# Side-chain swaps in a minibinder for a bacterial response regulator

The target is a bacterial response regulator transcription factor, possibly just one domain of it.

Target sequence: MRVLIAEDHSGMRDILKIYLTRLKFIVDEALNGQQAFEMAQQNKYDAMLLDIRLPQKSGFEVITALRCLRNQLPILVISAQGAVEDRVKALNLGADDYLVKDISLPELGARLNRLIRRADGGSKNLLFCNNLTLNMADMTVRRQSKPVNLTKKEFILLSELLRKKNKVVTIEDLMEAAWGEGGDGVLSNKLNVHMRSLRQKVDTGSQKALIKTVRGFGYKITDR

Starting binder: SEEEEVDLFVEVLEKQTGYNPRAIKILKTKKFRNIIREVIKDGKKNPLIVMQVTMTALQELLQQ

Backbone model:
Amino acid sequence: MRVLIAEDHSGMRDILKIYLTRLKFIVDEALNGQQAFEMAQQNKYDAMLLDIRLPQKSGFEVITALRCLRNQLPILVISAQGAVEDRVKALNLGADDYLVKDISLPELGARLNRLIRRADGGSKNLLFCNNLTLNMADMTVRRQSKPVNLTKKEFILLSELLRKKNKVVTIEDLMEAAWGEGGDGVLSNKLNVHMRSLRQKVDTGSQKALIKTVRGFGYKITDR
Amino acid sequence: SEEEEVDLFVEVLEKQTGYNPRAIKILKTKKFRNIIREVIKDGKKNPLIVMQVTMTALQELLQQ
Repeated sequence: MRVLIAEDHSGMRDILKIYLTRLKFIVDEALNGQQAFEMAQQNKYDAMLLDIRLPQKSGFEVITALRCLRNQLPILVISAQGAVEDRVKALNLGADDYLVKDISLPELGARLNRLIRRADGGSKNLLFCNNLTLNMADMTVRRQSKPVNLTKKEFILLSELLRKKNKVVTIEDLMEAAWGEGGDGVLSNKLNVHMRSLRQKVDTGSQKALIKTVRGFGYKITDR
Repeated sequence: SEEEEVDLFVEVLEKQTGYNPRAIKILKTKKFRNIIREVIKDGKKNPLIVMQVTMTALQELLQQ
């Protein structure tokens, strides 16, 4: 796989290049935004790591220019500062992910690989049970083709159930997925509240109930 | 692993010094590898900070 690094700080650029080369990427480098734009147009890359703070053409201008030309190159923005405004602006212009440079290299590598994989296929992004569908790419849920508005926690819980369709997902696994290892101390009560809310949204009306409680073990989603 | 991360920063520091032969000799010592290891263990997740702190240590040794 071939990636472009657009970063003008030589130390950071070398760190990224050496790390990604060890992960078996072919790595090209751009020192400014104009070079990054030209290289992204002239070459075929699987992704670009793009610093917002670049000379000659800012990272925002690079994103805008590429998307105006309908270039769909996956773009992972990296930034020294985590200003909410910069994150929102980058994503609205068409960046695929945004990270602060204060992040571990293994996490950066994992996010880069995920971003490349997502650009490759939409079919793995669609999870379903009966007429319930979850789209991981746009974070939407539909029941009988009608949108279902879920909270972030409800979406995570539903995605875990759908990944293990027809199998029991344990209380421990659901708590880890939605709240992480070592989450707050109100475990089963918190899960039960969110699962009740999720059921009310998914299994409402005359629809066939898909979410089942497996008492003492967890939950499953099934159409049987 | 920790040793893979130490190896990564050794390679970064070699490149950042322009592959200076005196710097390479220092970077191959057990003593300097332990310096890198301790900076990594200090809980720094920011690789740029790790590189900057270890580069400062390397430059001090090069000036001796």

Every structure here is computed, and each verdict on binding comes from assessing those modelled interfaces, not from measurement.

## 1. How does p.Glu4Arg/p.Val12Ala/p.Lys15Ser compare with the starting design?

Prediction: This candidate is expected to be a much weaker binder, and it has no reliable docked position. In the starting binder's first helix, Glu4 makes a backbone hydrogen bond with target Arg22, Val12 rests on target Ile15 and Ile18, and Lys15 forms a salt bridge with target Asp14. The swaps plausibly cost both hydrophobic packing and charge pairing.

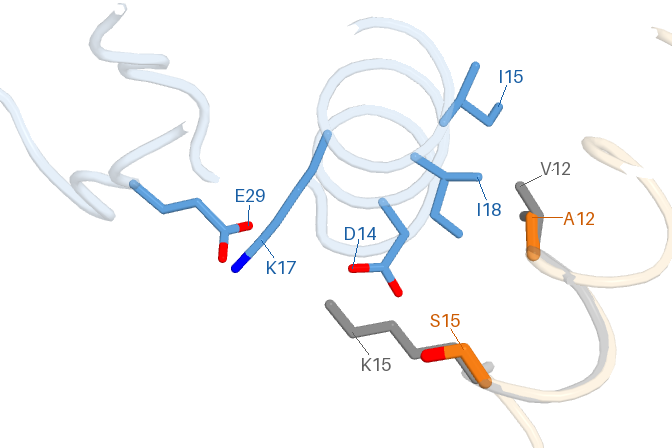
Binder p.Val12Ala/p.Lys15Ser is laid onto the earlier pose near target Asp14, Ile15 and Ile18, with old side chains gray, new ones orange and target residues blue. Dashes in these pictures mark polar contacts in a single prediction; some don't hold up in repeat predictions, and the text doesn't count them.

## 2. What does p.Glu11Ala/p.Val12Ile/p.Leu48Phe do?

Prediction: These swaps are predicted to weaken binding sharply, leaving the complex uncertain. Alanine cannot reproduce the salt bridge from binder Glu11 to target Arg22. The other swaps enlarge binder Val12 and Leu48, the latter a fourth-helix residue touching target Met12, so crowding may contribute.

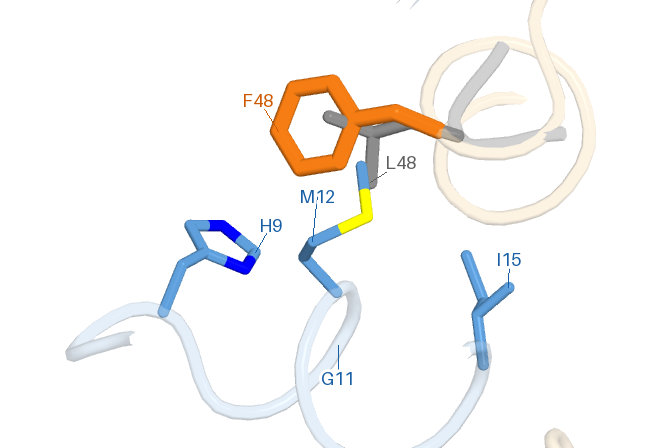
Binder p.Leu48Phe is shown with target His9, Gly11, Met12 and Ile15.

## 3. What follows from p.Leu8Ala/p.Val12Asp/p.Leu48Asp?

Prediction: The combination is computed to be highly unfavorable, and no dependable pose emerges. Binder Leu8, which lies against target Tyr19 and Leu105, loses most of its side chain. Aspartates at binder positions 12 and 48 would face greasy target residues, where shedding water from a charge is costly.

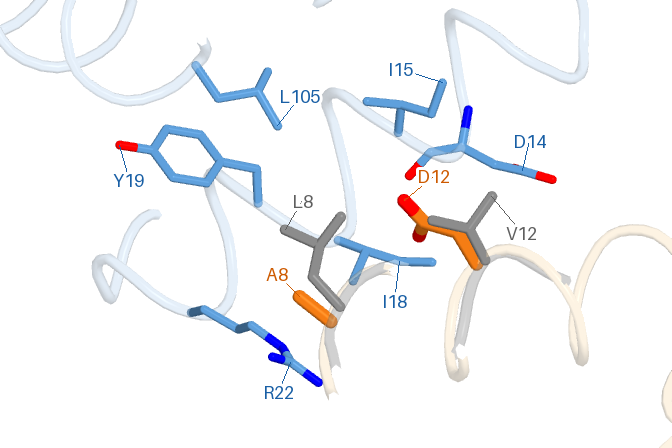
Binder p.Leu8Ala/p.Val12Asp is overlaid on the earlier pose beside target Ile15, Ile18, Tyr19 and Leu105.

## 4. How does p.Glu11Gln/p.Leu48His fare?

Prediction: The pair is predicted to diminish binding greatly, and the binder's placement becomes unclear. Glutamine keeps the length of binder Glu11 but lacks the charge that attracts target Arg22. Histidine puts a polar ring where binder Leu48 meets target Met12. Either could be responsible.

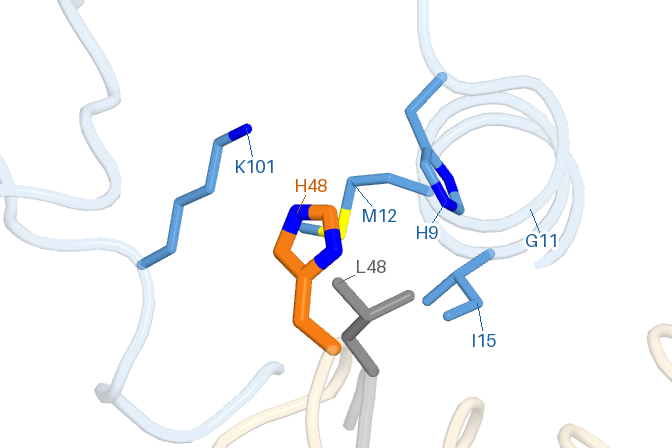
Binder p.Leu48His appears with target His9, Gly11, Met12 and Ile15.

## 5. What is the effect of p.Leu8Ala/p.Ile24Val/p.Lys41Arg?

Prediction: This set is predicted to be very harmful. Binder Ala8 still touches target Tyr19 but no longer reaches Leu105, and the backbone hydrogen bonds linking binder Glu4 and Asp7 to target Arg22 disappear. Binder positions 24 and 41, in the second and third helices, make no lasting target contact. Alanine may be too small, though changes within the binder's fold could also matter.

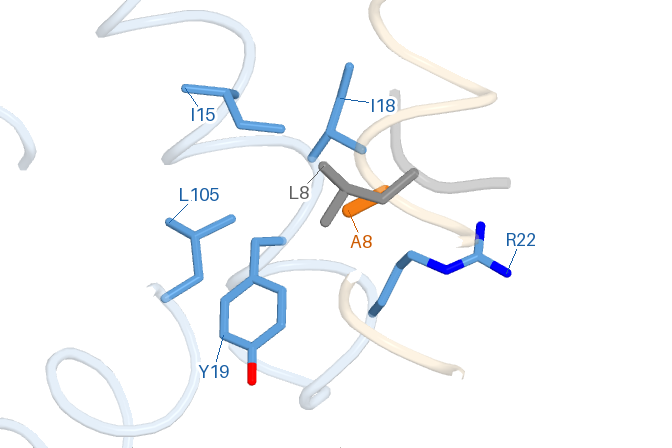
Binder p.Leu8Ala is drawn with target Ile18, Tyr19, Arg22 and Leu105.

## 6. Where does p.Glu4Gln/p.Lys15Gly/p.Pro47Ala leave the design?

Prediction: A far weaker binder is expected, with no trustworthy model of the complex. Glycine at binder position 15 cannot pair with target Asp14 and tends to loosen a helix. Alanine replaces the ring of binder Pro47, which sits on target Ile15 and Leu105. These effects cannot be separated from the charge lost at binder position 4.

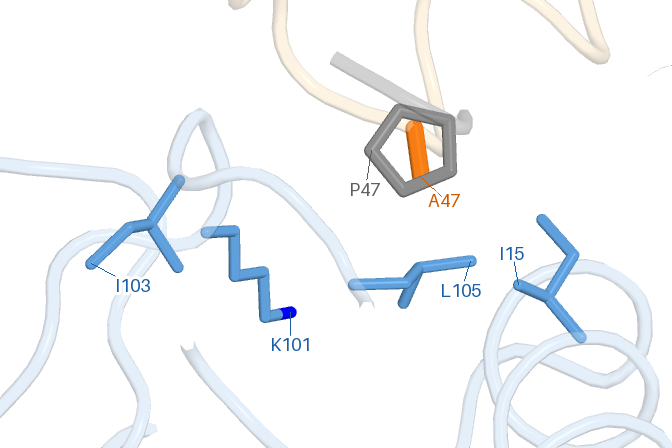
Binder p.Pro47Ala is shown near target Ile15, Lys101, Ile103 and Leu105.

## 7. What happens with p.Leu8Val/p.Met51Leu?

Prediction: These swaps are predicted to strengthen binding, and the candidate becomes the running best. Binder Val8 keeps target Tyr19 but gives up Leu105, which binder Phe9 now touches. In the fourth helix, Leu51 covers target Gly11 and Ile15 as methionine did. Binder Glu5 also gains target Pro106, and binder Val12 gains target Asp14.

The helices may settle into a closer fit, though neither swap is tested alone. The backbone bonds to target Arg22 vanish here too, so they appear dispensable.

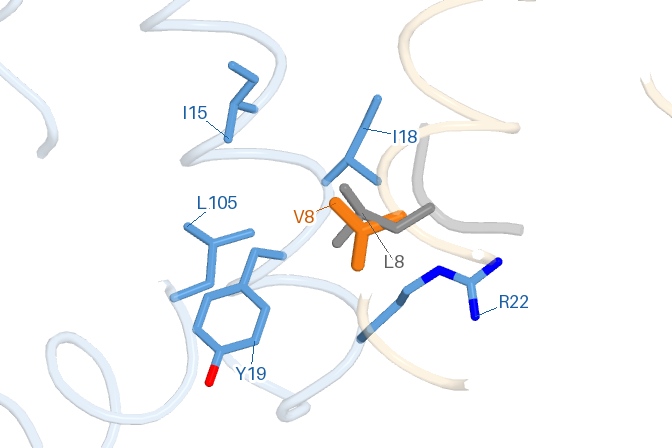
Binder p.Leu8Val is displayed with target Ile18, Tyr19, Arg22 and Leu105.

## 8. How does p.Asp7Asn/p.Leu48Met/p.Leu51Thr compare with the running best?

Prediction: The candidate is computed to be unfavorable. Binder position 7 only grazes target Arg22 before and after. Binder Leu48 now rests on target His9, and methionine extends that reach to Gly11, Met12 and Ile15. However, the smaller, more polar binder Thr51 loses target Gly11 and scarcely meets Ile15, while binder Gln16 loses its hydrogen bond to target Asp14. Poorer coverage at position 51 may outweigh the added contacts.

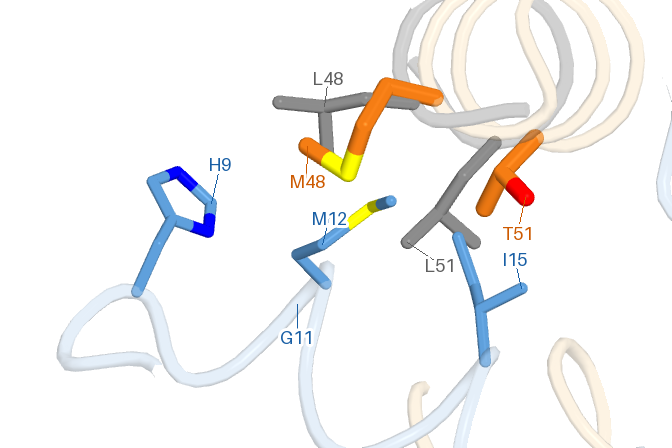
Binder p.Leu48Met/p.Leu51Thr is shown against target His9, Gly11, Met12 and Ile15.

## 9. What comes of p.Glu11Lys/p.Leu48Met?

Prediction: Together they are predicted to weaken binding severely. Binder Lys11 still lies on target Ile18, but it places a positive charge beside target Arg22, where glutamate made a salt bridge. Repulsion is the likeliest explanation. Neither a new bridge from binder Asp7 to that arginine nor contact between binder Met48 and target Met12 makes up the difference.

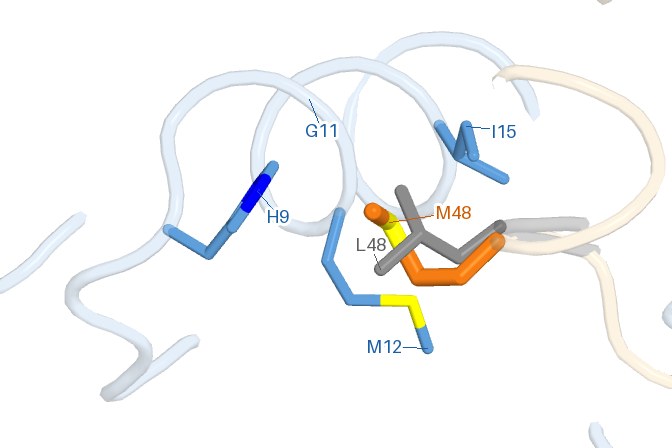
Binder p.Leu48Met is pictured with target His9, Gly11, Met12 and Ile15.

## 10. What does p.Pro47Arg/p.Leu48Ile change?

Prediction: This candidate is expected to be a weaker binder. Binder position 47 trades its packing on target Ile15 and Leu105 for a main-chain hydrogen bond with target Lys101. Binder Ile48 adds target Met12, but binder Phe9 leaves target Leu105 and binder Asn46 loses its backbone bond to target Asp102. The new bond seems a poor substitute for proline's nonpolar fit.

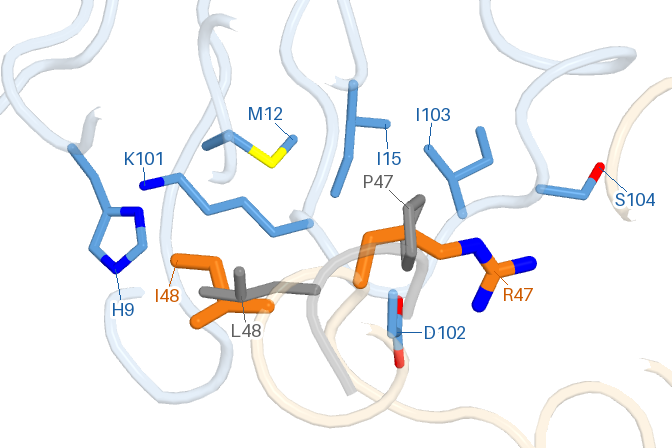
Binder p.Pro47Arg/p.Leu48Ile appears with target His9, Met12, Ile15, Lys101 and Asp102.

## 11. How does the design respond to p.Glu11Gly/p.Lys45Gln?

Prediction: The swaps are predicted to diminish binding substantially. Binder Gly11 has no side chain to pair with target Arg22 and hardly reaches Ile18. In the binder's loop, position 45 moves from target Asp102 to Ser104 and a main-chain bond with Ile103, while binder Asn46 loses its bond to Asp102. Stripping position 11 is probably the larger cost.

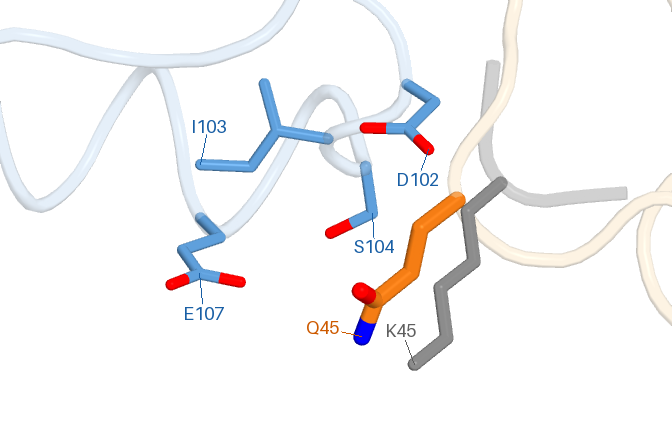
Binder p.Lys45Gln is drawn beside target Asp102, Ile103 and Ser104.

## 12. What is the outcome of p.Glu5Gly/p.Val12Arg?

Prediction: The pair is computed to be strongly unfavorable, with no convincing bound arrangement. Glycine removes the binder side chain that touches target Pro106. Arginine is long and charged, while compact binder Val12 nestles against target Asp14, Ile15 and Ile18. Smaller, larger and charged replacements have all accompanied large predicted losses, suggesting a snug site, although each came with other swaps.

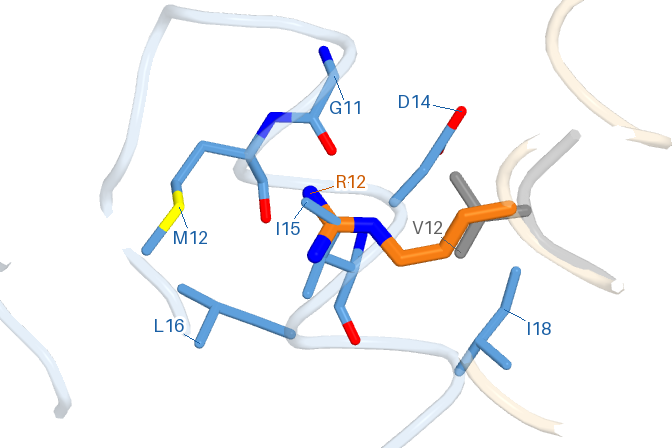
Binder p.Val12Arg is superimposed on the earlier pose near target Asp14, Ile15 and Ile18.

## 13. Where does p.Glu5Met/p.Val8Leu/p.Glu11Gln stand?

Prediction: This set is predicted to be harmful. Binder Met5 moves from target Pro106 to Tyr19. Binder Leu8 reclaims target Leu105 as binder Phe9 loses it, and the early backbone bonds to target Arg22 return. Binder Gln11 keeps target Ile18 but offers Arg22 only a hydrogen bond. Both the missing salt bridge and the return to the starting packing could contribute.

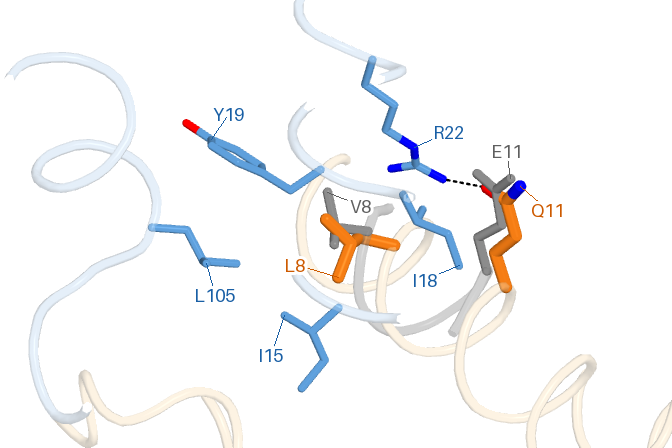
Binder p.Val8Leu/p.Glu11Gln is shown with target Ile18, Tyr19, Arg22 and Leu105.

## 14. What results from p.Glu11Asp/p.Lys15Gln/p.Leu48Phe?

Prediction: A much weaker binder is expected, and its position on the target is unresolved. Aspartate preserves the charge of binder Glu11 but may be too short to serve both target Ile18 and Arg22. Binder Gln15 cannot form a salt bridge with target Asp14, and binder Phe48 brings a bulky ring toward target His9.

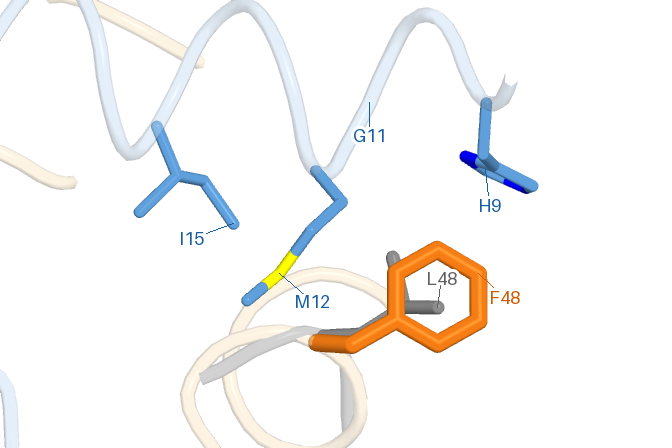
Binder p.Leu48Phe is displayed near target His9, Gly11, Met12 and Ile15.

## 15. How does p.Glu5Lys/p.Gln16Trp perform?

Prediction: These swaps are predicted to weaken binding markedly, and no pose can be trusted. Lysine reverses the charge of binder Glu5, next to target Pro106. Binder Gln16 hydrogen-bonds to target Asp14, and tryptophan's rigid rings may fit that polar spot badly.

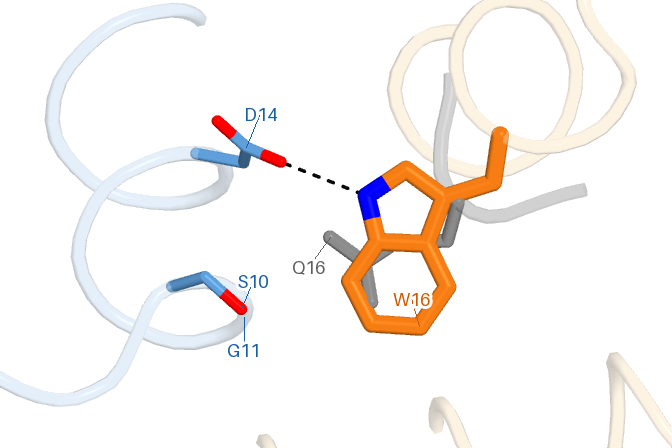
Binder p.Gln16Trp is pictured beside target Ser10, Gly11 and Asp14.

## 16. What effect does p.Gln16Arg/p.Lys28Gln/p.Thr56Lys have?

Prediction: The candidate is predicted to boost binding and takes over as the running best. Binder Arg16 replaces glutamine's hydrogen bond to target Asp14 with a salt bridge, and it hydrogen-bonds to target Ser10, including its backbone. Binder Lys45 gains a main-chain bond with target Ile103, and binder Leu48 reaches target Gly11. Binder positions 28 and 56 have no stable target contact, so arginine is the likely contributor, though it is not isolated.

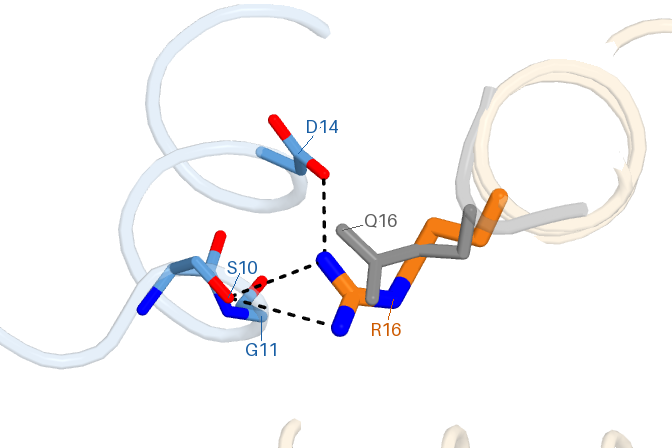
Binder p.Gln16Arg is drawn with target Ser10, Gly11 and Asp14.

## 17. What does p.Glu38Lys/p.Lys44Pro bring?

Prediction: The pair is predicted to be helpful, and both swaps join the running best. Binder position 38, in the third helix, stays off the interface. Loop position 44 only brushes the target, at Ile103 and Ser104 before and Asp102 after. Binder Lys45 shifts its backbone bond from target Ile103 to Asp102, and binder Pro47 gains target Met12. Proline may stiffen the loop usefully, but the swapped residues' own contacts do not explain the gain.

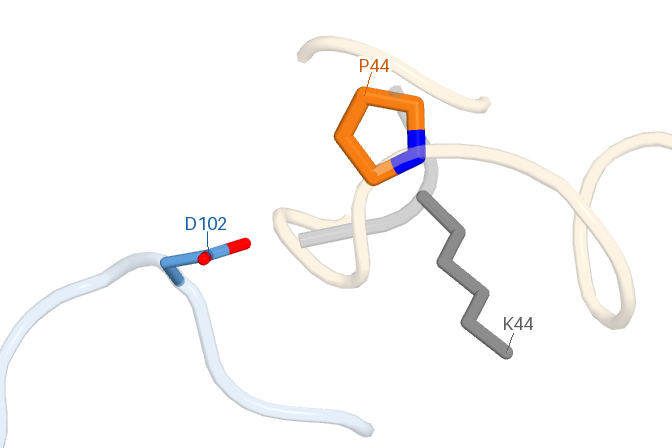
Binder p.Lys44Pro is shown next to target Asp102.

## The overall best and what this target wants

Candidate 17 is the overall best, carrying p.Leu8Val/p.Gln16Arg/p.Lys28Gln/p.Glu38Lys/p.Lys44Pro/p.Met51Leu/p.Thr56Lys. It is expected to be a far stronger binder than the start, and its interface is modelled with confidence.

Final binder: SEEEEVDVFVEVLEKRTGYNPRAIKILQTKKFRNIIRKVIKDGPKNPLIVLQVTMKALQELLQQ

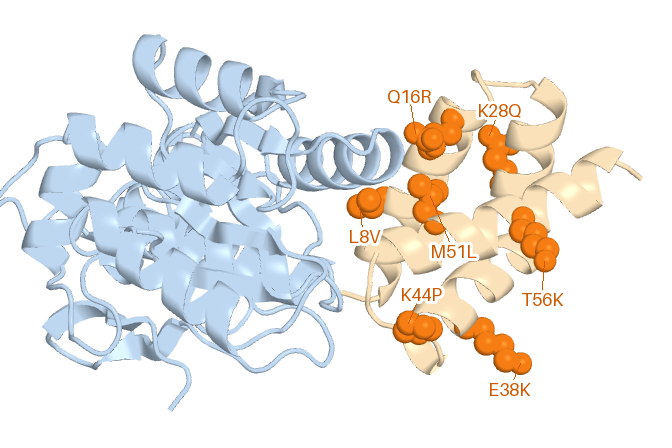
The whole final complex shows the target in pale blue and the binder in pale orange, with side chains that differ from the start as orange spheres.

The predictions favor a close nonpolar fit over target Ile15, Ile18, Tyr19 and Leu105, supplied by binder Val8, Phe9, Val12, Pro47 and Leu51, with binder Leu48 against target His9 and Gly11. Around it they favor complementary charges: binder Glu11 facing target Arg22, and binder Lys15 and Arg16 facing target Asp14. Binder Lys45 and Asn46 hold the target's loop through backbone bonds to Asp102.

Because swaps always come in groups, the cautions are inferences. The predictions argue against replacing binder Val12, Pro47 or Leu48, trimming position 8 to alanine, placing threonine at 51 or tryptophan at 16, and giving up the charged side chains of Glu11 or Lys15.